Researcher: The target is a beta-lactamase from Campylobacter.

Target sequence: MRKIWILVAAVALANAAIDEVRLNACINKGDAASCEKTLAALEKSCSSGDALACYFSAEFYAKGLTGYKDGAKAFAIYKDACAAGSAESCYEESVFYLKGDIAPQSFELSGERLKKACELGSKRACDILELAK

Starting minibinder: MSYEEALKRISRATKEAGKRGDPELLGLLHAVVQLIAKKRGFSENAKRLLRAINSLFLVAEGVLPEKVAEEGIKELEEIVRELS

In silico complex, binder last:
């Protein structure tokens, strides 16, 4: 739920056509229809090249906010969004390489994606890497 | 920062993550050690640290029993002591 509050602020800043009332109904009331419409808007913005909207649409699939989790689809979107410059998508891609359920486990690929996440501006990625600086 | 200081800092962070049972952070710390060891060389202490992180990661994932975490934490304390 904490990440979803971050979603609300970031979506407003990402200039996505997201209805704040609908988003509130999805996040705070668990309204599945509102979550489905929010995801559809995020996917439309993602298709238009908004890497942050891609990141948030992947979060919907990863967390099952419409009632259905789809880790494979989330991973595919995170990979593409990372390649397109989404720092937080690079972070999430790095986490997928840790688990070994969707992507084969690879600490080497995880580390490379974590480094890229920091280079693109992910504070949480940089904080972890700071231990080695 | 020296390689040994980085390994010491990561060993301390690993101990805290291991006590919490935080598999995401443990996995990312393992990835960070891999990054620096790839550049600086896989020293004996880097290998010890990687083994301890992996053990704690598997305990946090529910694959290994908690007794293994106690052993991993003691190894991390020894690494920190030897690098101090």
């Amino acid at each position: 739920m904490r990440k979803i509050w971050i979603l609300v602020a970031a979506v407003a800043l990402a200039n996505a056509a997201i209805d704040e009332v609908r988003l509130n109904a999805c996040i705070n009331k668990g309204d599945a229809a509102s979550c489905e419409k929010t995801l559809a808007a995020l996917e439309k913005s993602c298709s238009s090249g908004d890497a942050l909207a891609c990141y948030f649409s992947a979060e919907f699939y990863a967390k099952g906010l419409t009632g259905y989790k789809d880790g494979a689809k989330a991973f595919a979107i995170y990979k593409d969004a990372c390649a397109a410059g989404s720092a937080e998508s690079c972070y999430e891609e790095s986490v997928f390489y840790l688990k070994g359920d969707i992507a084969p486990q690879s600490f080497e690929l995880s580390g490379e994606r974590l480094k890229k996440a920091c280079e693109l501006g992910s504070k949480r990625a940089c904080d972890i890497l700071e231990l080695a600086k | 920062m020296s390689y040994e200081e980085a390994l010491k800092r990561i060993s301390r962070a690993t101990k805290e993550a291991g006590k919490r049972g935080d598999p995401e952070l443990l996995g990312l710390l393992h990835a960070v050690v891999q990054l620096i060891a790839k550049k600086r060389g896989f020293s004996e202490n880097a290998k010890r640290l990687l083994r301890a992180i992996n053990s704690l990661f598997l305990v946090a994932e529910g694959v290994l029993p908690e007794k293994v975490a106690e052993e991993g934490i003691k190894e991390l304390e020894e690494i920190v002591r030897e690098l101090s």

Modeller: Every structure and binding effect here is computed rather than measured.

Researcher: In binder helix 2, Ala31 meets target Phe107 and Ser110, and Leu35 meets Gly111 and Lys115. Binder Phe57 grazes target Leu98 and Gln105. Would you expect A31V/L35I/F57Y to loosen the hold?

Modeller: Yes, the predicted hold loosens greatly, leaving no reliable placement. Valine and isoleucine branch near the backbone and may crowd the target, but no replacement is tested alone.

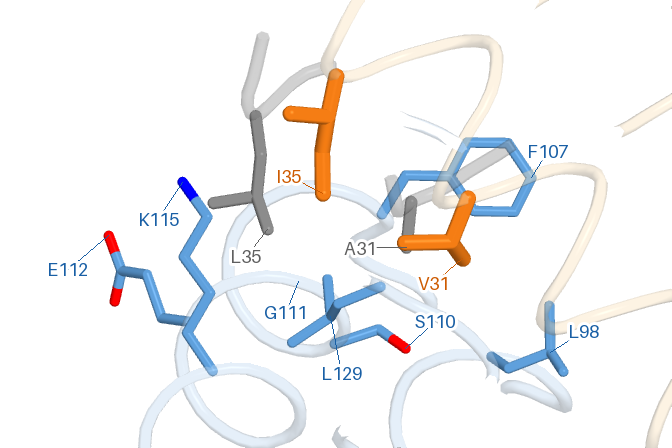
A31V and L35I near target Phe107, Ser110 and Gly111, with old side chains gray, new ones orange and target residues blue. The close-ups each come from a single predicted structure, whose polar contacts are dashed; the text follows the consensus of the predictions, so the two can differ.

Researcher: Binder Thr14, in helix 1, has no steady target contact. If T14S were the only difference, would predicted binding remain the same?

Modeller: No, it would increase, so this mutant becomes the working design. Ser14 makes no steady contact either, leaving the gain unexplained.

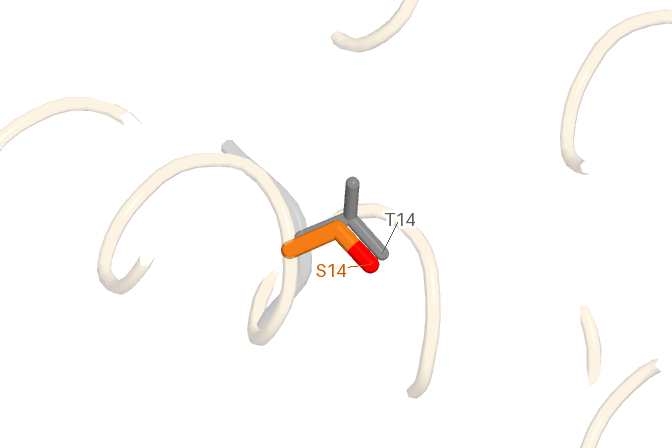
T14S, with no target residue close enough to draw.

Researcher: Binder His30 rests on target Phe107 and Leu35 on Gly111, while the binder's loop residue Ser43 has no steady partner. Judge H30Y/L35P/S43D: does predicted binding drop?

Modeller: Yes, sharply, and the complex becomes uncertain. Proline cannot donate a backbone hydrogen bond and may disrupt helix 2, though the other replacements could contribute.

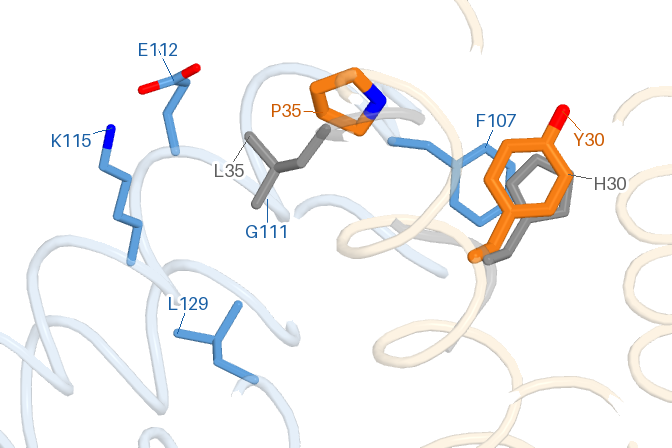
L35P and H30Y laid onto the earlier pose, near target Phe107 and Gly111.

Researcher: Binder Gly72, in helix 4, has no lasting contact with the target. Predict the consequence of G72A for engagement.

Modeller: Probably weaker engagement, so Gly72 stays. Alanine usually suits helices, and Ala72 gains no contact, so the interface offers no explanation.

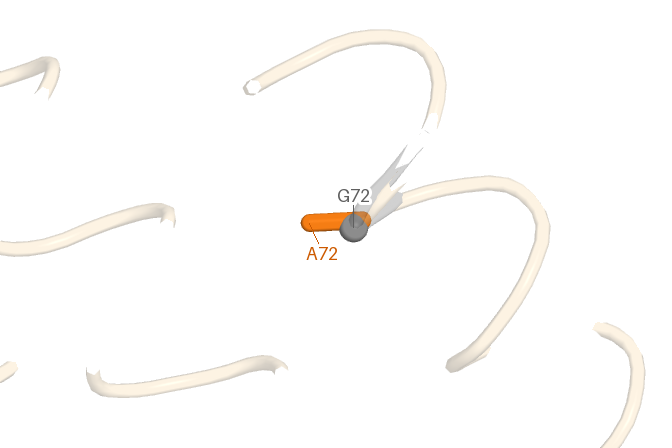
G72A, with no target residue within drawing range.

Researcher: Binder Leu25, in helix 2, lies against target Ile128. Which direction does predicted binding move with L25W?

Modeller: Downward. Trp25 still meets Ile128, but binder Ala31 loses target Phe107. The bulky ring may shift the helix enough to disturb packing farther along.

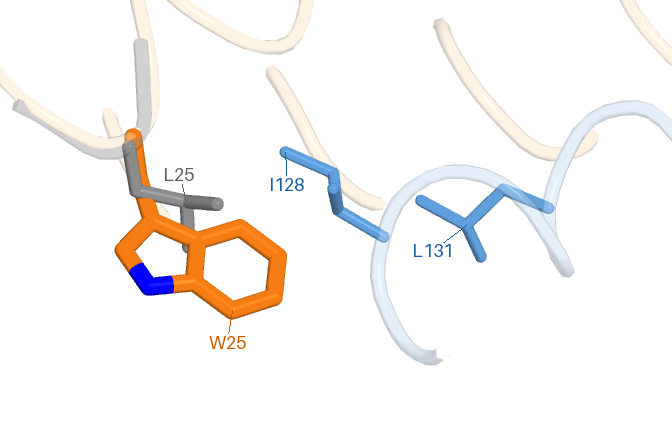
L25W beside target Ile128 and Leu131.

Researcher: Three binder residues make faint contacts: Ile10 with target Leu131 and Ala132, Leu29 with Ile128 and Leu131, and Phe57 with Leu98 and Gln105. Does I10L/L29R/F57W make a weaker predicted binder?

Modeller: Yes, much weaker, with no dependable binding position. Arginine would bring charge to a hydrophobic patch and tryptophan would add bulk, but their effects cannot be separated.

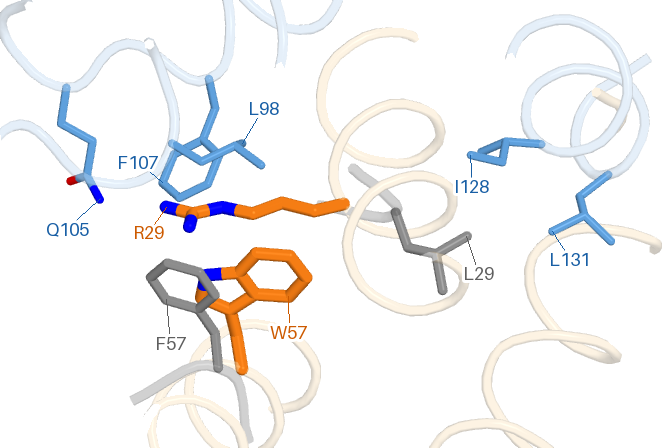
L29R and F57W laid onto the earlier pose, near target Leu98, Gln105, Ile128 and Leu131.

Researcher: Binder Ala6 touches target Ala132, and Val32 touches Leu129. Binder Glu24 hydrogen-bonds to target Tyr91 and contacts Val95. Would you expect A6L/E24D/V32I to loosen the hold?

Modeller: Yes, severely; the prediction no longer settles on a complex. Positions 6 and 32 both grow where space may be limited, while aspartate shortens the reach at 24. Any could be responsible.

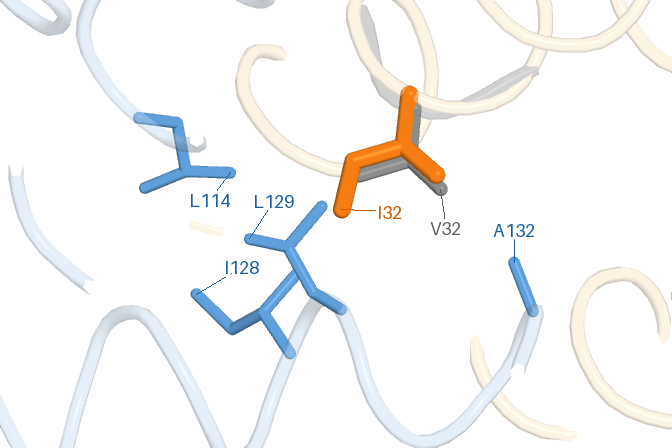
V32I laid onto the earlier pose, near target Leu114, Ile128, Leu129 and Ala132.

Researcher: Take binder Val32 again, against target Leu129. With V32F as the only difference from the working design, would predicted binding stay the same?

Modeller: No, it would fall steeply, and the binder's placement becomes doubtful. Phenylalanine is hydrophobic too, so the likely trouble is a ring too large for the space.

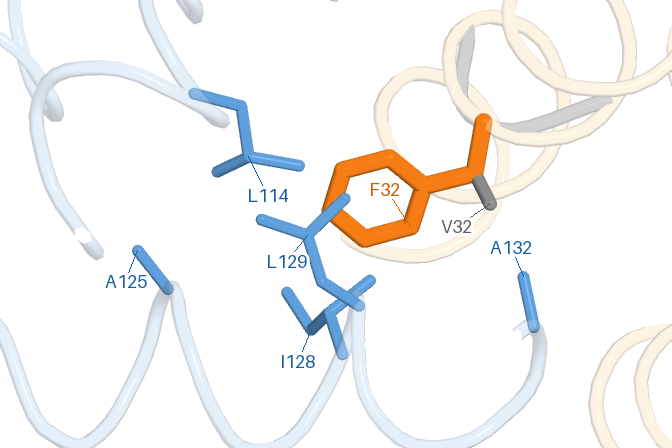
V32F laid onto the earlier pose, near target Leu114, Ile128 and Leu129.

Researcher: Binder Leu28 nestles among target Tyr91, Leu98, Leu114 and Ile128. Binder Ala6 meets target Ala132, and Ala31 meets Phe107 and Ser110. Judge A6D/L28W/A31F: does predicted binding drop?

Modeller: Yes, drastically, with no trustworthy arrangement. Large rings could overfill the spaces at 28 and 31, and aspartate puts charge against a nonpolar residue. These remain joint suspects.

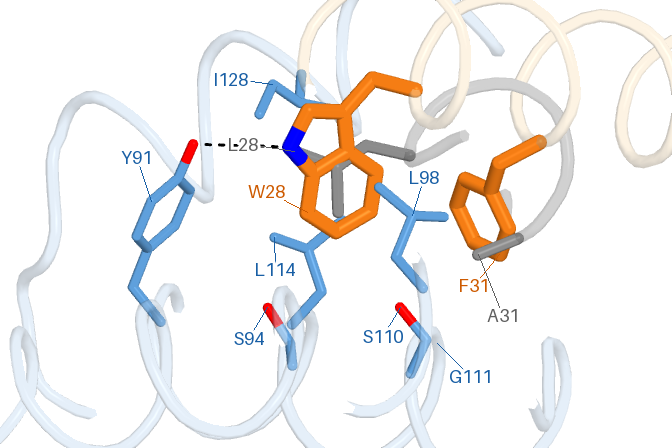
L28W and A31F among target Tyr91, Leu98, Ser110, Leu114 and Ile128.

Researcher: Binder Glu24 engages target Tyr91 and Val95, Leu28 fills that hydrophobic pocket, and Glu61, in helix 3, brushes target Lys99. What do you predict for engagement with E24K/L28D/E61D?

Modeller: Probably far weaker engagement, and no clear docking position. Burying aspartate in leucine's place would be costly, although the charge reversal at 24 and the shorter acid at 61 may also matter.

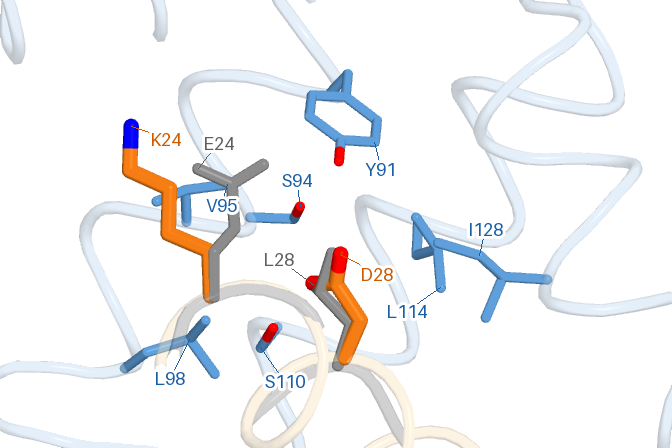
L28D and E24K laid onto the earlier pose, near target Tyr91, Val95, Leu98 and Leu114.

Researcher: Binder Leu29 skims target Ile128 and Leu131, Leu35 covers Gly111, and Lys38 forms a salt bridge with Glu108. Which way does predicted binding move with L29E/L35Q/K38F?

Modeller: Far downward, without a credible complex. Two leucines turn polar and the salt bridge becomes impossible, so both packing and charge pairing plausibly suffer.

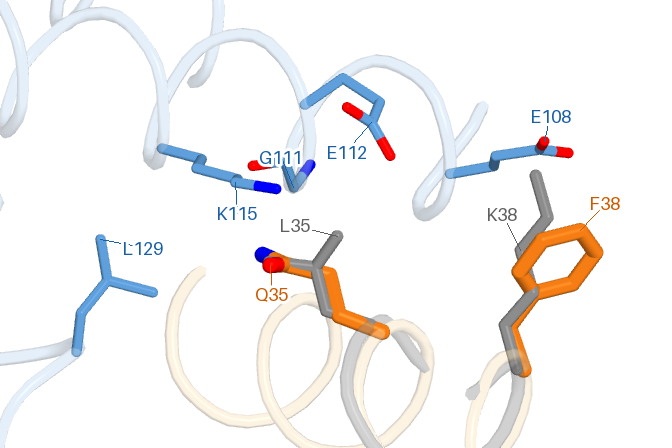
L35Q and K38F laid onto the earlier pose, near target Glu108, Gly111 and Glu112.

Researcher: Binder Arg9 lightly touches target Glu130 and Leu131. Binder Leu28 sits between target Tyr91, Leu98, Leu114 and Ile128, with Leu29 brushing Ile128 and Leu131. Does R9Q/L28W/L29I weaken predicted binding?

Modeller: Yes, greatly, and the fit is unresolved. Both mutants containing Trp28 fare badly, consistent with a leucine-sized pocket, though neither isolates that replacement.

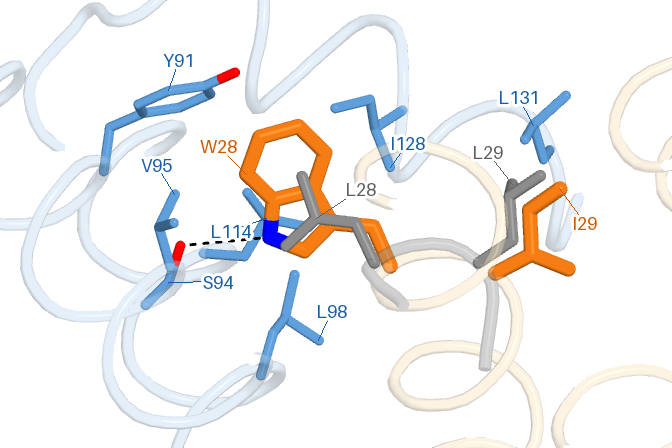
L28W and L29I near target Tyr91, Leu98, Ile128 and Leu131.

Researcher: Binder Glu61 only just reaches target Lys99. Would you expect E61T to loosen the hold?

Modeller: Yes, the modelled hold loosens. Thr61 has no steady target contact. Being shorter and neutral, it probably forfeits a useful attraction to the lysine.

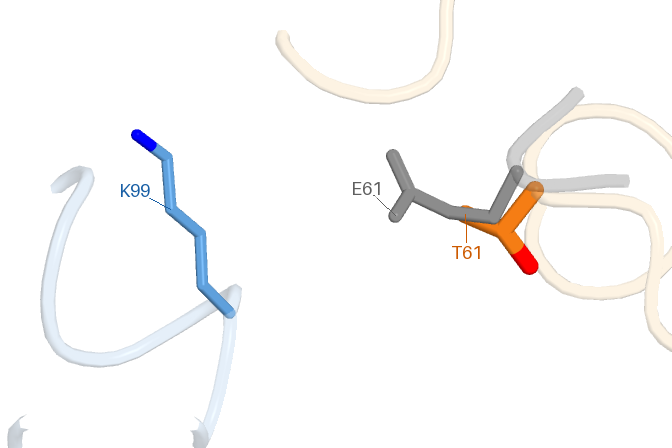
E61T near target Lys99.

Researcher: Along binder helix 2, Gly27 grazes target Leu98 and Phe107, Leu35 meets Gly111, and Ile36 meets Ala132. With G27A/L35G/I36V, would predicted binding remain the same?

Modeller: No, it would decrease heavily, leaving the binder's position uncertain. Trimming 35 and 36 could remove packing, while a methyl at 27 could crowd the target. The mutant cannot distinguish these possibilities.

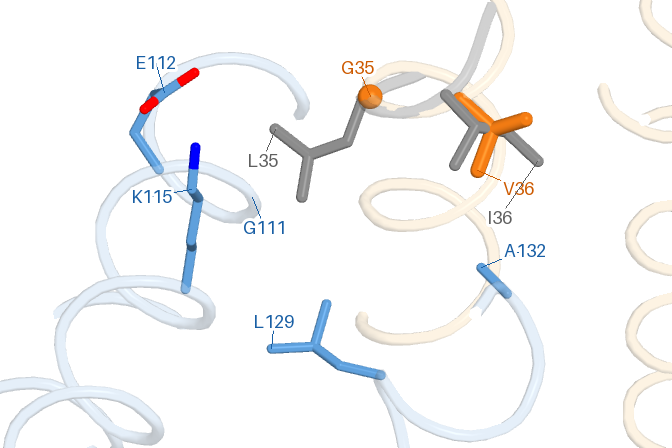
L35G and I36V laid onto the earlier pose, near target Gly111, Leu129 and Ala132.

Researcher: Binder Lys38, in helix 2, pairs with target Glu108. Judge K38V alone: does predicted binding drop?

Modeller: Yes, dramatically, with no convincing bound structure. Valine lacks lysine's charge and reach, which suggests the salt bridge is an anchor. Valine's poorer fit in helices may add to the loss.

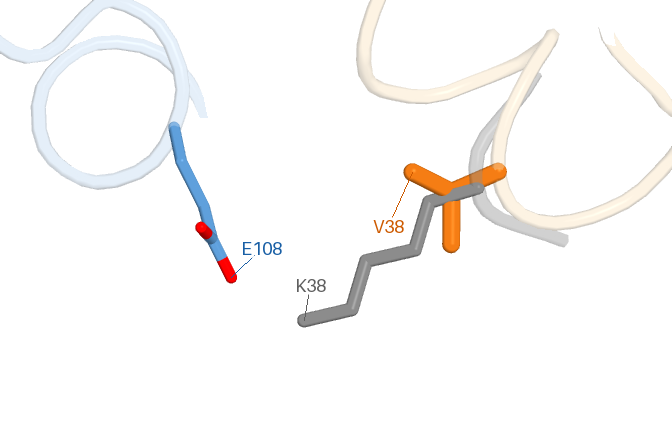
K38V near target Glu108.

Researcher: Binder Glu24, in helix 2, hydrogen-bonds to target Tyr91 and leans on Val95. Binder Ser43 and Leu58, the latter in helix 3, lack steady target contacts. Predict the consequence of E24V/S43T/L58A.

Modeller: Probably stronger engagement, and all three join the working design. Val24 keeps Val95 but gives up the hydrogen bond, and binder Val32 loses target Leu129. Thr43 and Ala58 make no steady contacts. Valine may suit this nonpolar surface better than a charged residue, but the gain belongs to the combination.

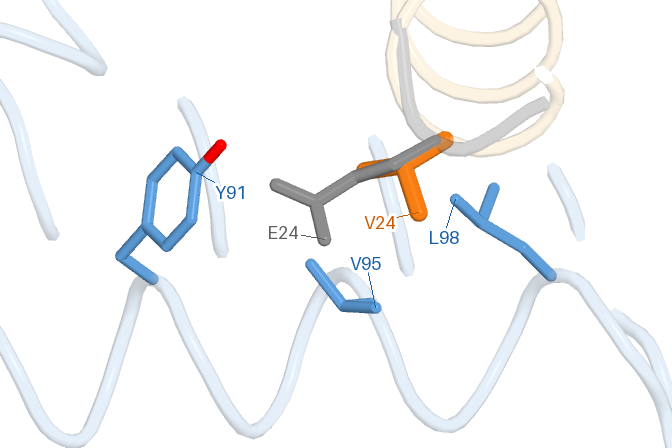
E24V beside target Tyr91, Val95 and Leu98.

Researcher: Binder Arg9 brushes target Glu130, Leu131 and Lys133, and Gly27 brushes Leu98 and Phe107. Binder Lys39 has no steady partner. Which direction does predicted binding take with R9Y/G27S/K39Y?

Modeller: Steeply downward, and no placement is reliable. As with Ala27, a side chain may obstruct the close approach glycine allows, though the tyrosines could equally be responsible.

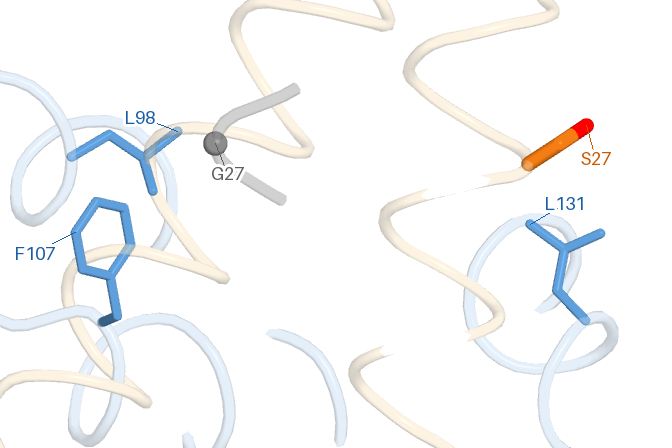
G27S laid onto the earlier pose, near target Leu98, Phe107 and Leu131.

Researcher: Binder His30 lies on target Phe107, while binder Gly18 in helix 1 and Asn45 in helix 3 lack steady target contacts. Does G18A/H30N/N45K make a weaker predicted binder?

Modeller: No, a stronger one, and all three are kept. Asn30 retains Phe107, which binder Gln34 now also contacts. Ala18 and Lys45 have no steady target partners. The smaller asparagine may let Phe107 settle against helix 2, and the other replacements may stabilize their helices, but none earns individual credit.

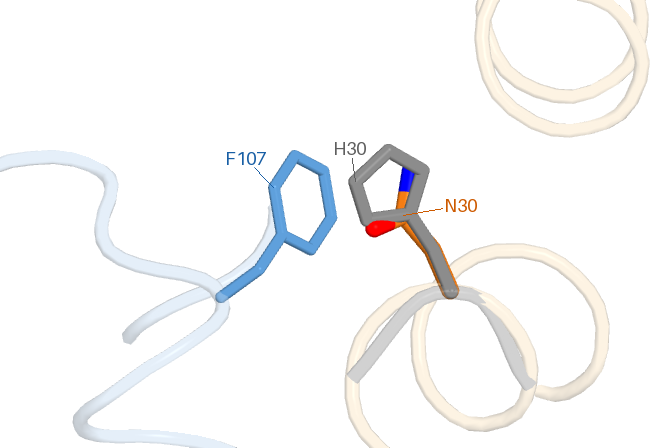
H30N beside target Phe107.

Researcher: Which design comes out best overall?

Modeller: This one, carrying T14S/G18A/E24V/H30N/S43T/N45K/L58A. It is predicted to bind far better than the start, with a confidently modelled interface.

Final sequence: MSYEEALKRISRASKEAAKRGDPVLLGLLNAVVQLIAKKRGFTEKAKRLLRAINSLFAVAEGVLPEKVAEEGIKELEEIVRELS

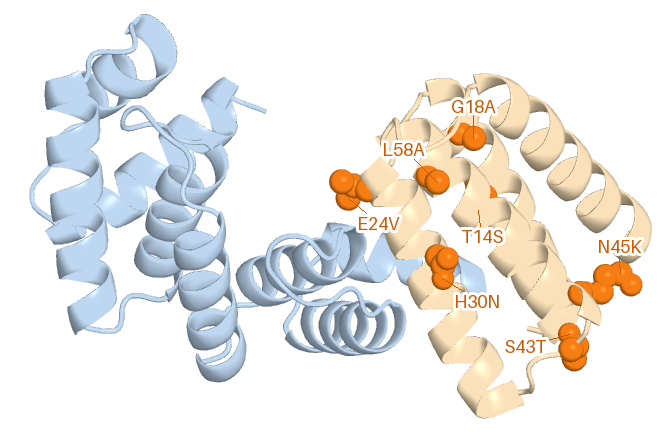
The final complex, with the target pale blue, the binder pale orange and side chains differing from the start as orange spheres.

Researcher: What does this target want from a binder?

Modeller: The predictions favor a closely fitting helix 2 with modest hydrophobic side chains. Binder Leu28 sits among target Tyr91, Leu98, Leu114 and Ile128, with Val24 on Val95, Leu25 on Ile128, Leu35 on Gly111 and Ile36 on Ala132. Target Phe107 accepts a small binder Ala31 flanked by polar Asn30 and Gln34. At the edges, binder Met1, Ala6 and Arg9 meet target Lys133, Ala132 and Leu131 respectively, and Phe57 meets Leu98.

They also favor keeping binder Lys38 opposite target Glu108 and Glu61 near Lys99, whereas the hydrogen bond to target Tyr91 appears dispensable. Away from the interface, they prefer binder Ser14 and Gly72, for reasons the contacts do not reveal.

Single replacements argue against large aromatics at binder positions 25 and 32, and against short neutral residues at 38 and 61. Combined mutants suggest, less firmly, avoiding extra bulk at 6, 27, 28 and 31, charge at 28 and 29, and proline or glycine at 35.